# Mutations in a minibinder against a DUF3768 protein

The target is a DUF3768 domain-containing protein from Rhodobacterales.

Target sequence: MTKPLDETNQAQTDGQQGRDASLGATDPKGGTGQKEEAAQPLSAASIKKTIAGQNDRFRALDPAIPGRVLVTSGVQQLFEDKNSGGLGALMEAIKSFDAFNTDNDPHGEHDFGSLTFEGERLFWKIDLYDLNFQYGSEEPTNLDTTRRVLTIMLPQEY

Starting binder: QSLYEPFSDRNGRGWLKILRERLSPRAQPNFGLRGSPAIVFPLDIVAALRQMHEVRPRAAKDPAARARFRELLDRLIELLEAQ

The two are predicted to dock like this:
Amino acid sequence: MTKPLDETNQAQTDGQQGRDASLGATDPKGGTGQKEEAAQPLSAASIKKTIAGQNDRFRALDPAIPGRVLVTSGVQQLFEDKNSGGLGALMEAIKSFDAFNTDNDPHGEHDFGSLTFEGERLFWKIDLYDLNFQYGSEEPTNLDTTRRVLTIMLPQEY
Amino acid sequence: QSLYEPFSDRNGRGWLKILRERLSPRAQPNFGLRGSPAIVFPLDIVAALRQMHEVRPRAAKDPAARARFRELLDRLIELLEAQ
């Protein structure tokens, strides 16, 4: 199953134009009726901050943040060859990652990082999908309709 | 021996192979890869693996930590068998 809206959702929509337009134009969520009274739509900056917090919680394996972890074949081979501490140790390292800056995290969503694990450079990224893991999430901050995939990969697999 | 994380035991590599075999059919092509298969891990399996990693250093010396490690291992096996 590919991410057919991934480039639309990933590249521009959440960080630039589509998110503001889609969120600002309508009362956004059926489950959020208590926001009708005098409430302002969430700002793009507030949405990014919420996404970053949810991504941080997901990397910490907070059970309130639903999703999956995907491990590429290159990383699987790395574990087998190294006789390493395994995926548990790797997830602890990813949980601890905090080296975000404007070069590697220009939108402030905490959805990508690079770390060295047992002597090997790895990348991780978080992508936000709909409930069927088929298209990008239409409401990234809504945990009821959004599912995350944390992908752990080698740099050449990015 | 079974009280230590089975995936780090050289003689226990069978658990790593079982993990890969049980989860390999969940690989999804095109997650930014050229159709290379990948393992999709349910979050409860990943959480069990991380908790086992956190407990393992204490399990050799602390009977409560050892019991907790065995509980997590049993949980992991149960989760894998449900796949």

All structures and binding outcomes here are model predictions, not experimental measurements.

1. A60R changes a binder loop residue with no lasting target contact. Predicted engagement of the target persists essentially unchanged. The arginine finds no partner either, and the starting binder remains the working design, the best so far and the basis for the next mutant.

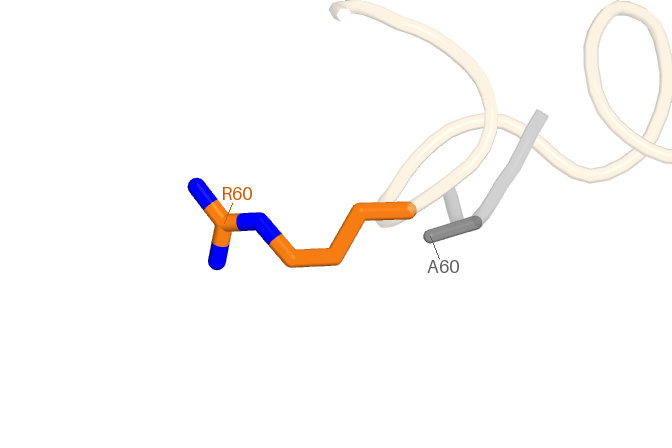
A60R, with no target residue near enough to draw; close-ups show old side chains gray, new ones orange and target residues blue. Dashes in these pictures mark polar contacts in a single prediction; only those that persist from model to model count as bonds in the text.

2. S8P replaces a binder loop serine that lies off the interface. The model expects binding to hold. Proline restricts the backbone but adds no contact, and it is not kept.

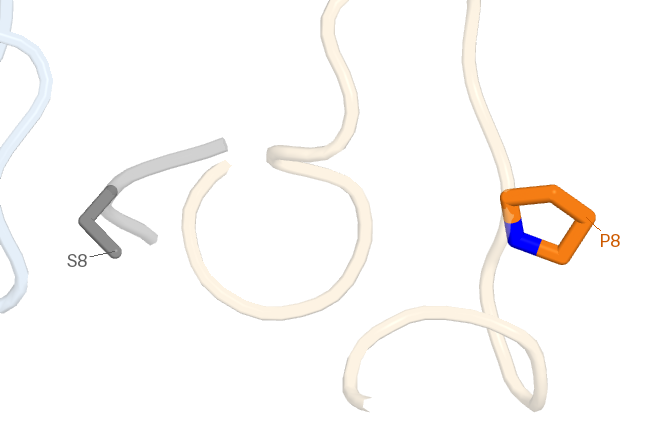
S8P, with the old binder overlaid on the new pose and no target residue nearby.

3. F41V alters the binder's strand, where F41 forms a backbone hydrogen bond with target V69 and rests against target V71 and L87. The modeled complex suggests much tighter binding. Valine keeps the hydrogen bond and the L87 contact, while binder W15 and L16 gain target L87 and Q76, respectively. Valine suits strands, and removing the ring may let the first helix settle closer. This mutant becomes the working design.

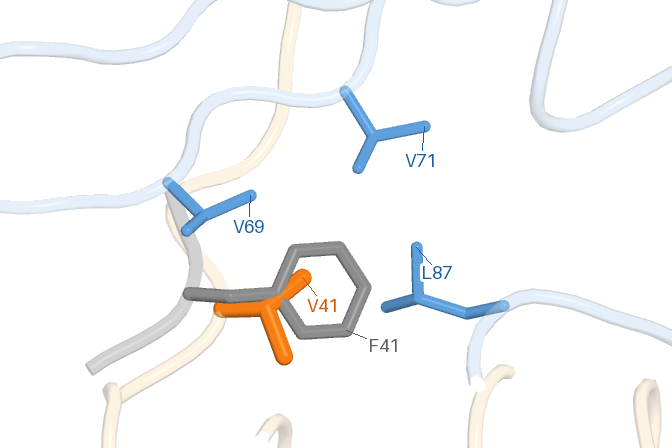
F41V with target V69, V71 and L87.

4. F31E puts a charge in place of a binder loop ring that lies against target Y129. Predicted engagement stays about level. Glutamate loses that contact, while binder L16 gains target E80. The ring appears dispensable, but the mutation is not kept.

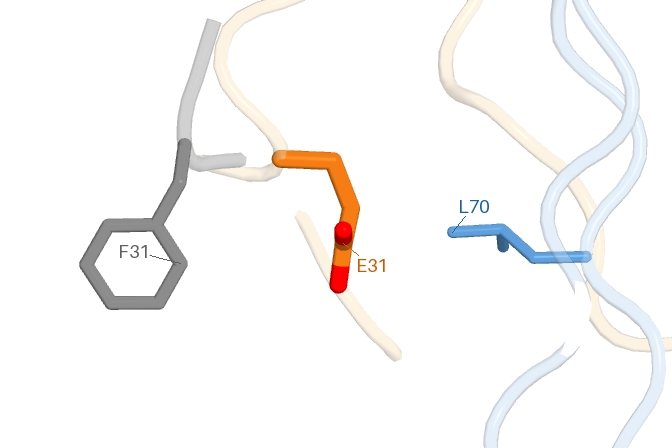
F31E with target L70, the old binder overlaid on the new pose.

5. N11D+F31E changes binder loop residue N11, which has no regular partner, and again removes the ring beside target Y129. The model expects binding to fall. D11 meets target N83 and binder L16 reaches target F79, but E31 has no partner and binder W15 loses target L87. Because F31E alone is neutral, N11D is the likelier cause. The pair is discarded.

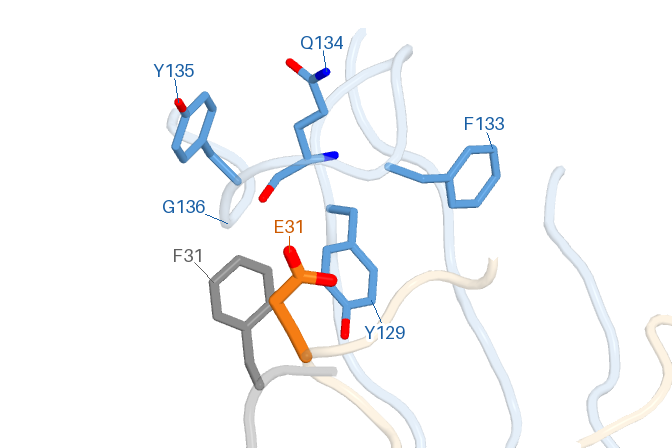
F31E with target Y129, F133, Q134, Y135 and G136.

6. N11D+R70E makes two noncontacting binder positions acidic, the second in the third helix. The modeled complex suggests looser binding, and neither mutation is kept. The new residues stay off the target, and binder W15 again loses target L87. The shared N11D may disturb the loop leading into the first helix.

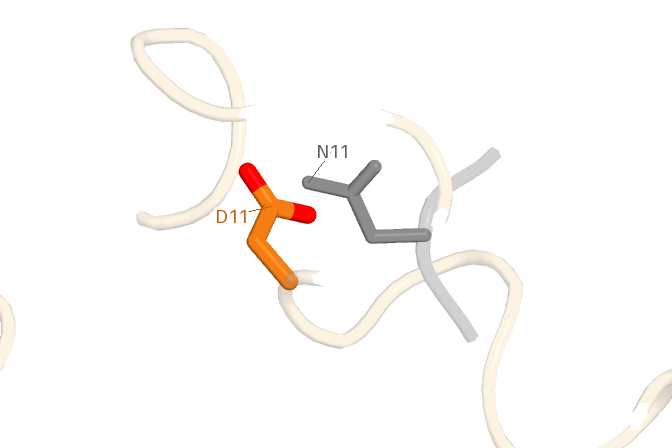
N11D, with the old binder overlaid on the new pose and no target residue nearby.

7. V41A trims the binder strand residue that pairs with target V69 and contacts target L87. Predicted engagement wanes sharply. The backbone bond survives, but both position 41 and binder L49 lose L87, despite new contacts from binder L16 to target F79 and binder A47 to target L61. Alanine probably underfills a site that phenylalanine crowds, and it favors strands less than valine does. V41 stays.

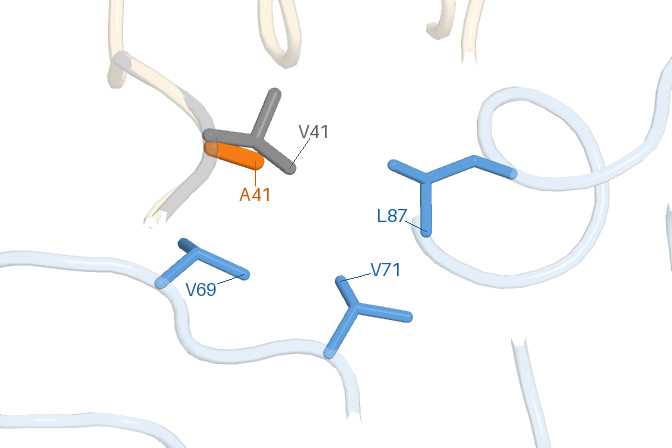
V41A with target V69, V71 and L87.

8. R10P replaces a binder loop arginine with no persistent target contact. The model expects binding to hold. Proline has no partner either, and binder W15, L33 and L43 pick up target G86, L70 and P66, respectively, without evident benefit. The working design is unchanged.

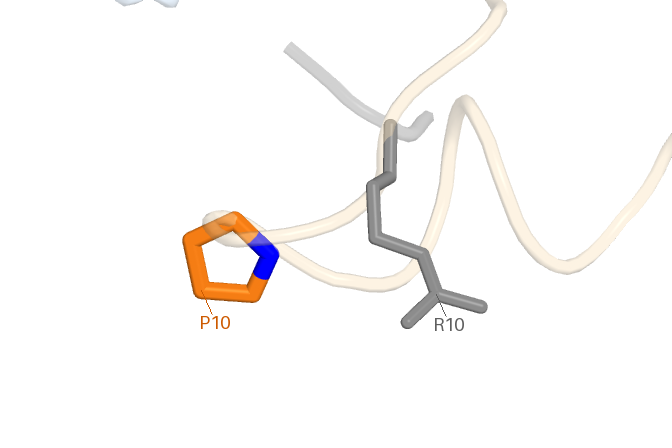
R10P, with the old binder overlaid on the new pose and no target residue nearby.

9. R10P+V46A combines that loop mutation with one in the binder's second helix, where V46 touches target L61, V69 and M91. The modeled complex suggests tighter binding. A46 retains only L61, but binder A47 also reaches L61, and the P10 backbone hydrogen-bonds to target N83. Binder L16 and R50 gain target E80 and K95, respectively. Since R10P alone is neutral, the gain probably depends on V46A, alone or with the proline; alanine favors helices and may permit a closer fit. Both mutations enter the working design.

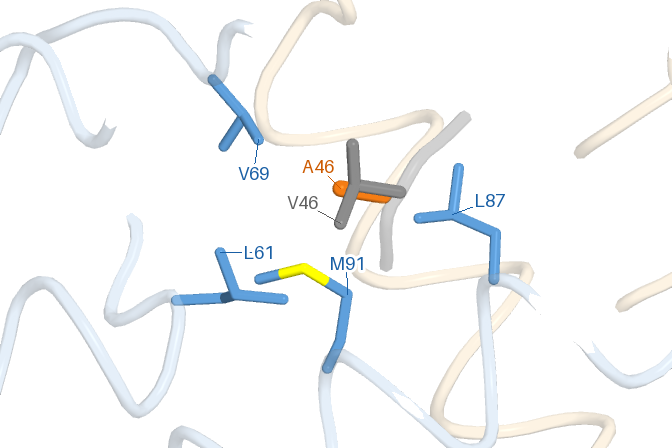
V46A with target L61, V69, L87 and M91.

10. L16Y+A38I enlarges two binder residues: L16 in the first helix, against target Q76, F79 and E80, and A38 in the strand, against target L70. Predicted engagement wanes. I38 keeps L70, but Y16 retains only Q76, and binder R20 loses its hydrogen bond to Q76. Tyrosine may be too bulky here, although neither mutation is tested alone. Both are dropped.

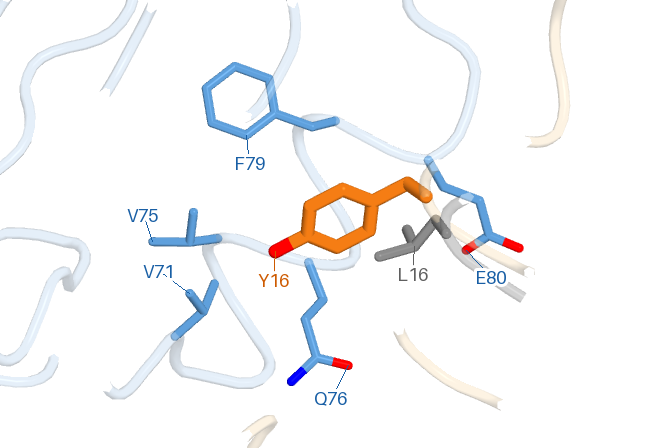
L16Y with target V71, V75, Q76, F79 and E80.

11. F31E is now tested where the binder's ring touches target L70, Y129, F133 and V149. The model expects binding to hold. Glutamate gives up this whole patch, so the contacts do not explain the tolerance. F31 stays.

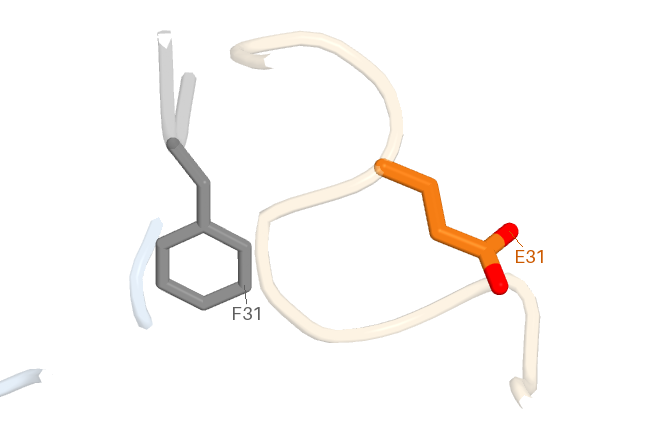
F31E, with the old binder overlaid on the new pose and no target residue nearby.

12. R70E alone reverses a charge in the binder's third helix, off the interface. The modeled complex suggests no real change in binding. Glutamate also lacks a partner and is not kept. Its neutrality here supports N11D as the liability in mutant 6.

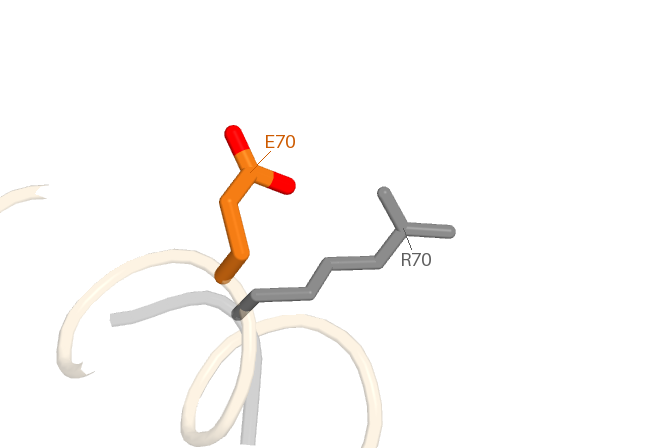
R70E, with no target residue near enough to draw.

13. F7T replaces a binder loop ring that only grazes target S84. Predicted engagement wanes. Threonine makes no lasting contact, and binder W15 loses target F79. F7 may help position W15, and it is retained.

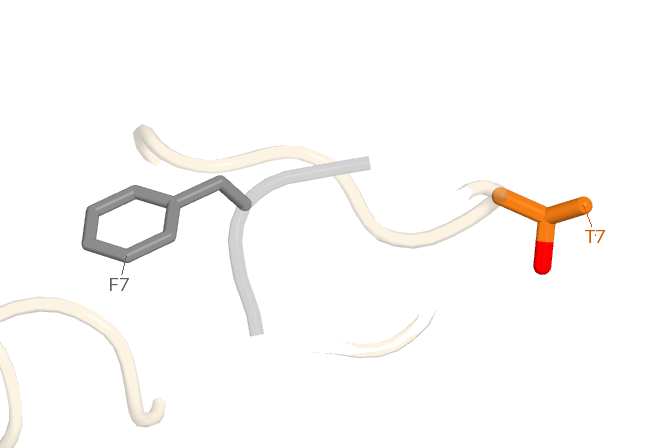
F7T, with the old binder overlaid on the new pose and no target residue nearby.

14. W15L+P29V changes binder W15, in the first helix, which lies against target F79, N83 and S84 and hydrogen-bonds to the target K82 backbone. Binder loop residue P29 just brushes target F133. The model expects binding to fall. L15 only skims target G85 and V29 target L70, while binder R13 gains target N83. Losing tryptophan's broad ring and hydrogen-bond donor is a plausible cause, though P29V may contribute. The pair is discarded.

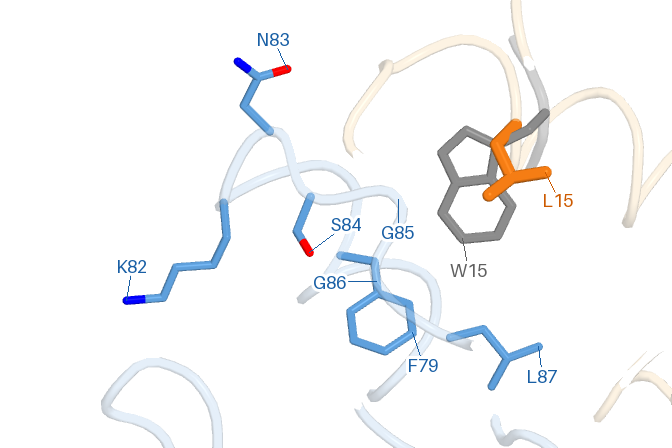
W15L with target F79, K82, N83, S84, G85, G86 and L87.

15. F31E+L33A removes two hydrophobic binder loop side chains, F31 from the patch around target Y129 and L33 from target T72. The modeled complex suggests about the same binding. E31 forms a salt bridge with target R68, and A33 meets target M153 and E157. Binder R26 gains target L70, and binder S36 gains target T72 and E157. The loop apparently rearranges and compensates, but the pair is not kept.

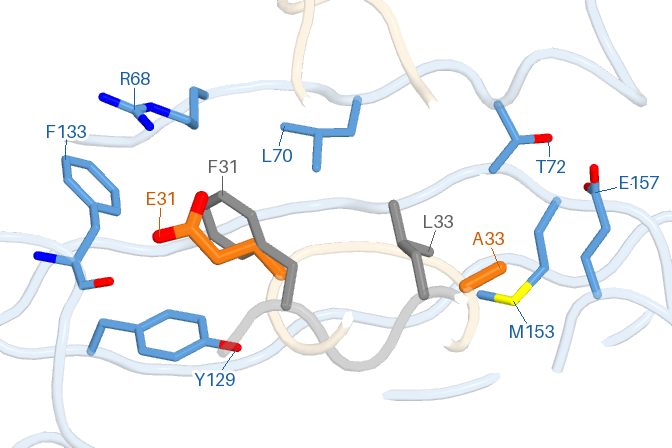
F31E+L33A with target R68, L70, T72, Y129, F133, M153 and E157.

16. F7R+F31L replaces the binder rings beside target S84 and on the target Y129 patch. Predicted engagement wanes, and both mutations are dropped. R7 has no regular partner, and L31 only brushes Y129. Given the cost of F7T and the tolerance of F31E, losing F7 is the likelier cause.

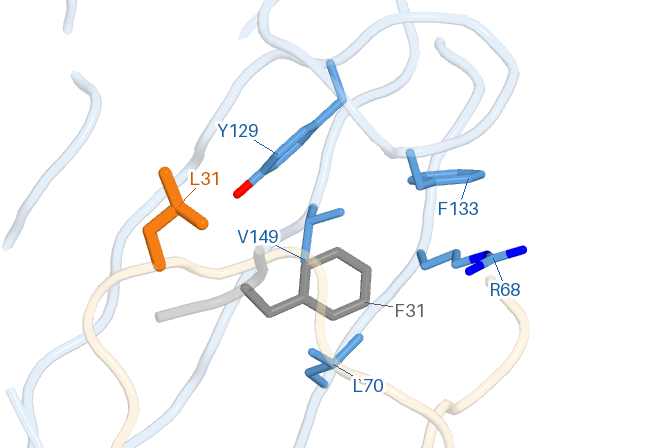
F31L with target R68, L70, Y129, F133 and V149.

17. R13K+V41I changes a noncontacting binder loop arginine and the strand valine whose backbone pairs with target V69. The model expects binding to hold. K13 grazes target D81, and I41 preserves the backbone bond. Isoleucine, branched like valine, seems to fit comparably. The working design stands.

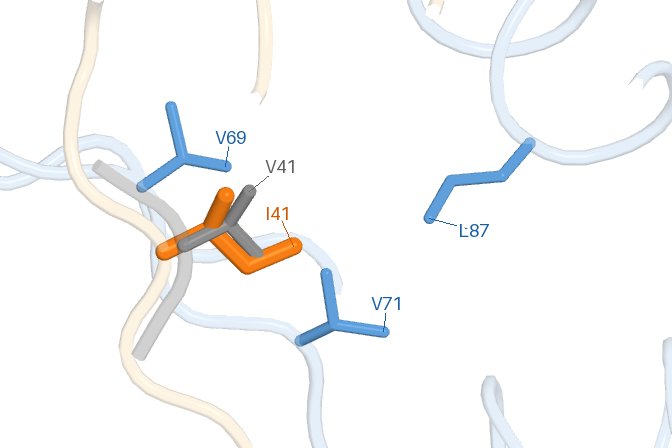
V41I with target V69, V71 and L87.

The best design overall is mutant 9, carrying R10P+F41V+V46A. It is predicted to bind far better than the starting binder, and the model is confident in its interface.

Final binder: QSLYEPFSDPNGRGWLKILRERLSPRAQPNFGLRGSPAIVVPLDIAAALRQMHEVRPRAAKDPAARARFRELLDRLIELLEAQ

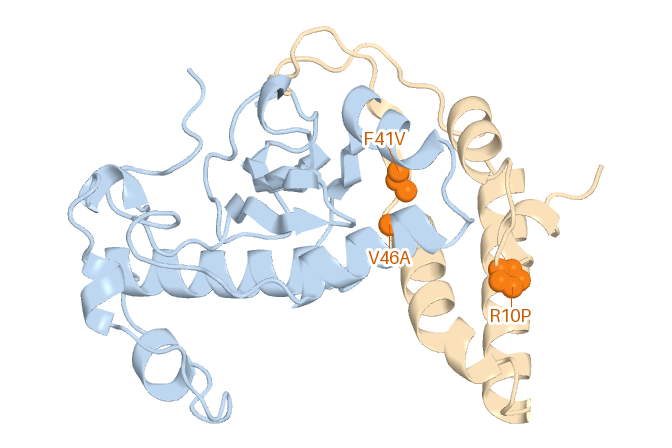
The final complex, with the target pale blue, the binder pale orange and side chains that differ from the start as orange spheres.

The predictions favor a binder strand that pairs with the target backbone, through binder P37, I39 and V41 to target S73, V71 and V69. Position 41 does best with a medium, branched side chain: valine, or apparently isoleucine, rather than phenylalanine or alanine. In the binder's second helix, L43, A46, A47 and R50 gather around target L61, and L49 covers target L87. A small residue is favored at position 46, at least alongside P10.

In the first helix, the predictions favor keeping W15 and L16 against target F79, with R20 forming a salt bridge to target E80, although none of these is mutated alone. They also favor F7 and N11 in the preceding loop, despite little direct contact, and disfavor N11D, L16Y+A38I and W15L+P29V. Binder positions 8, 60 and 70 tolerate the mutations tried without benefit, as does position 31 with glutamate, even though its ring makes broad contact with the target.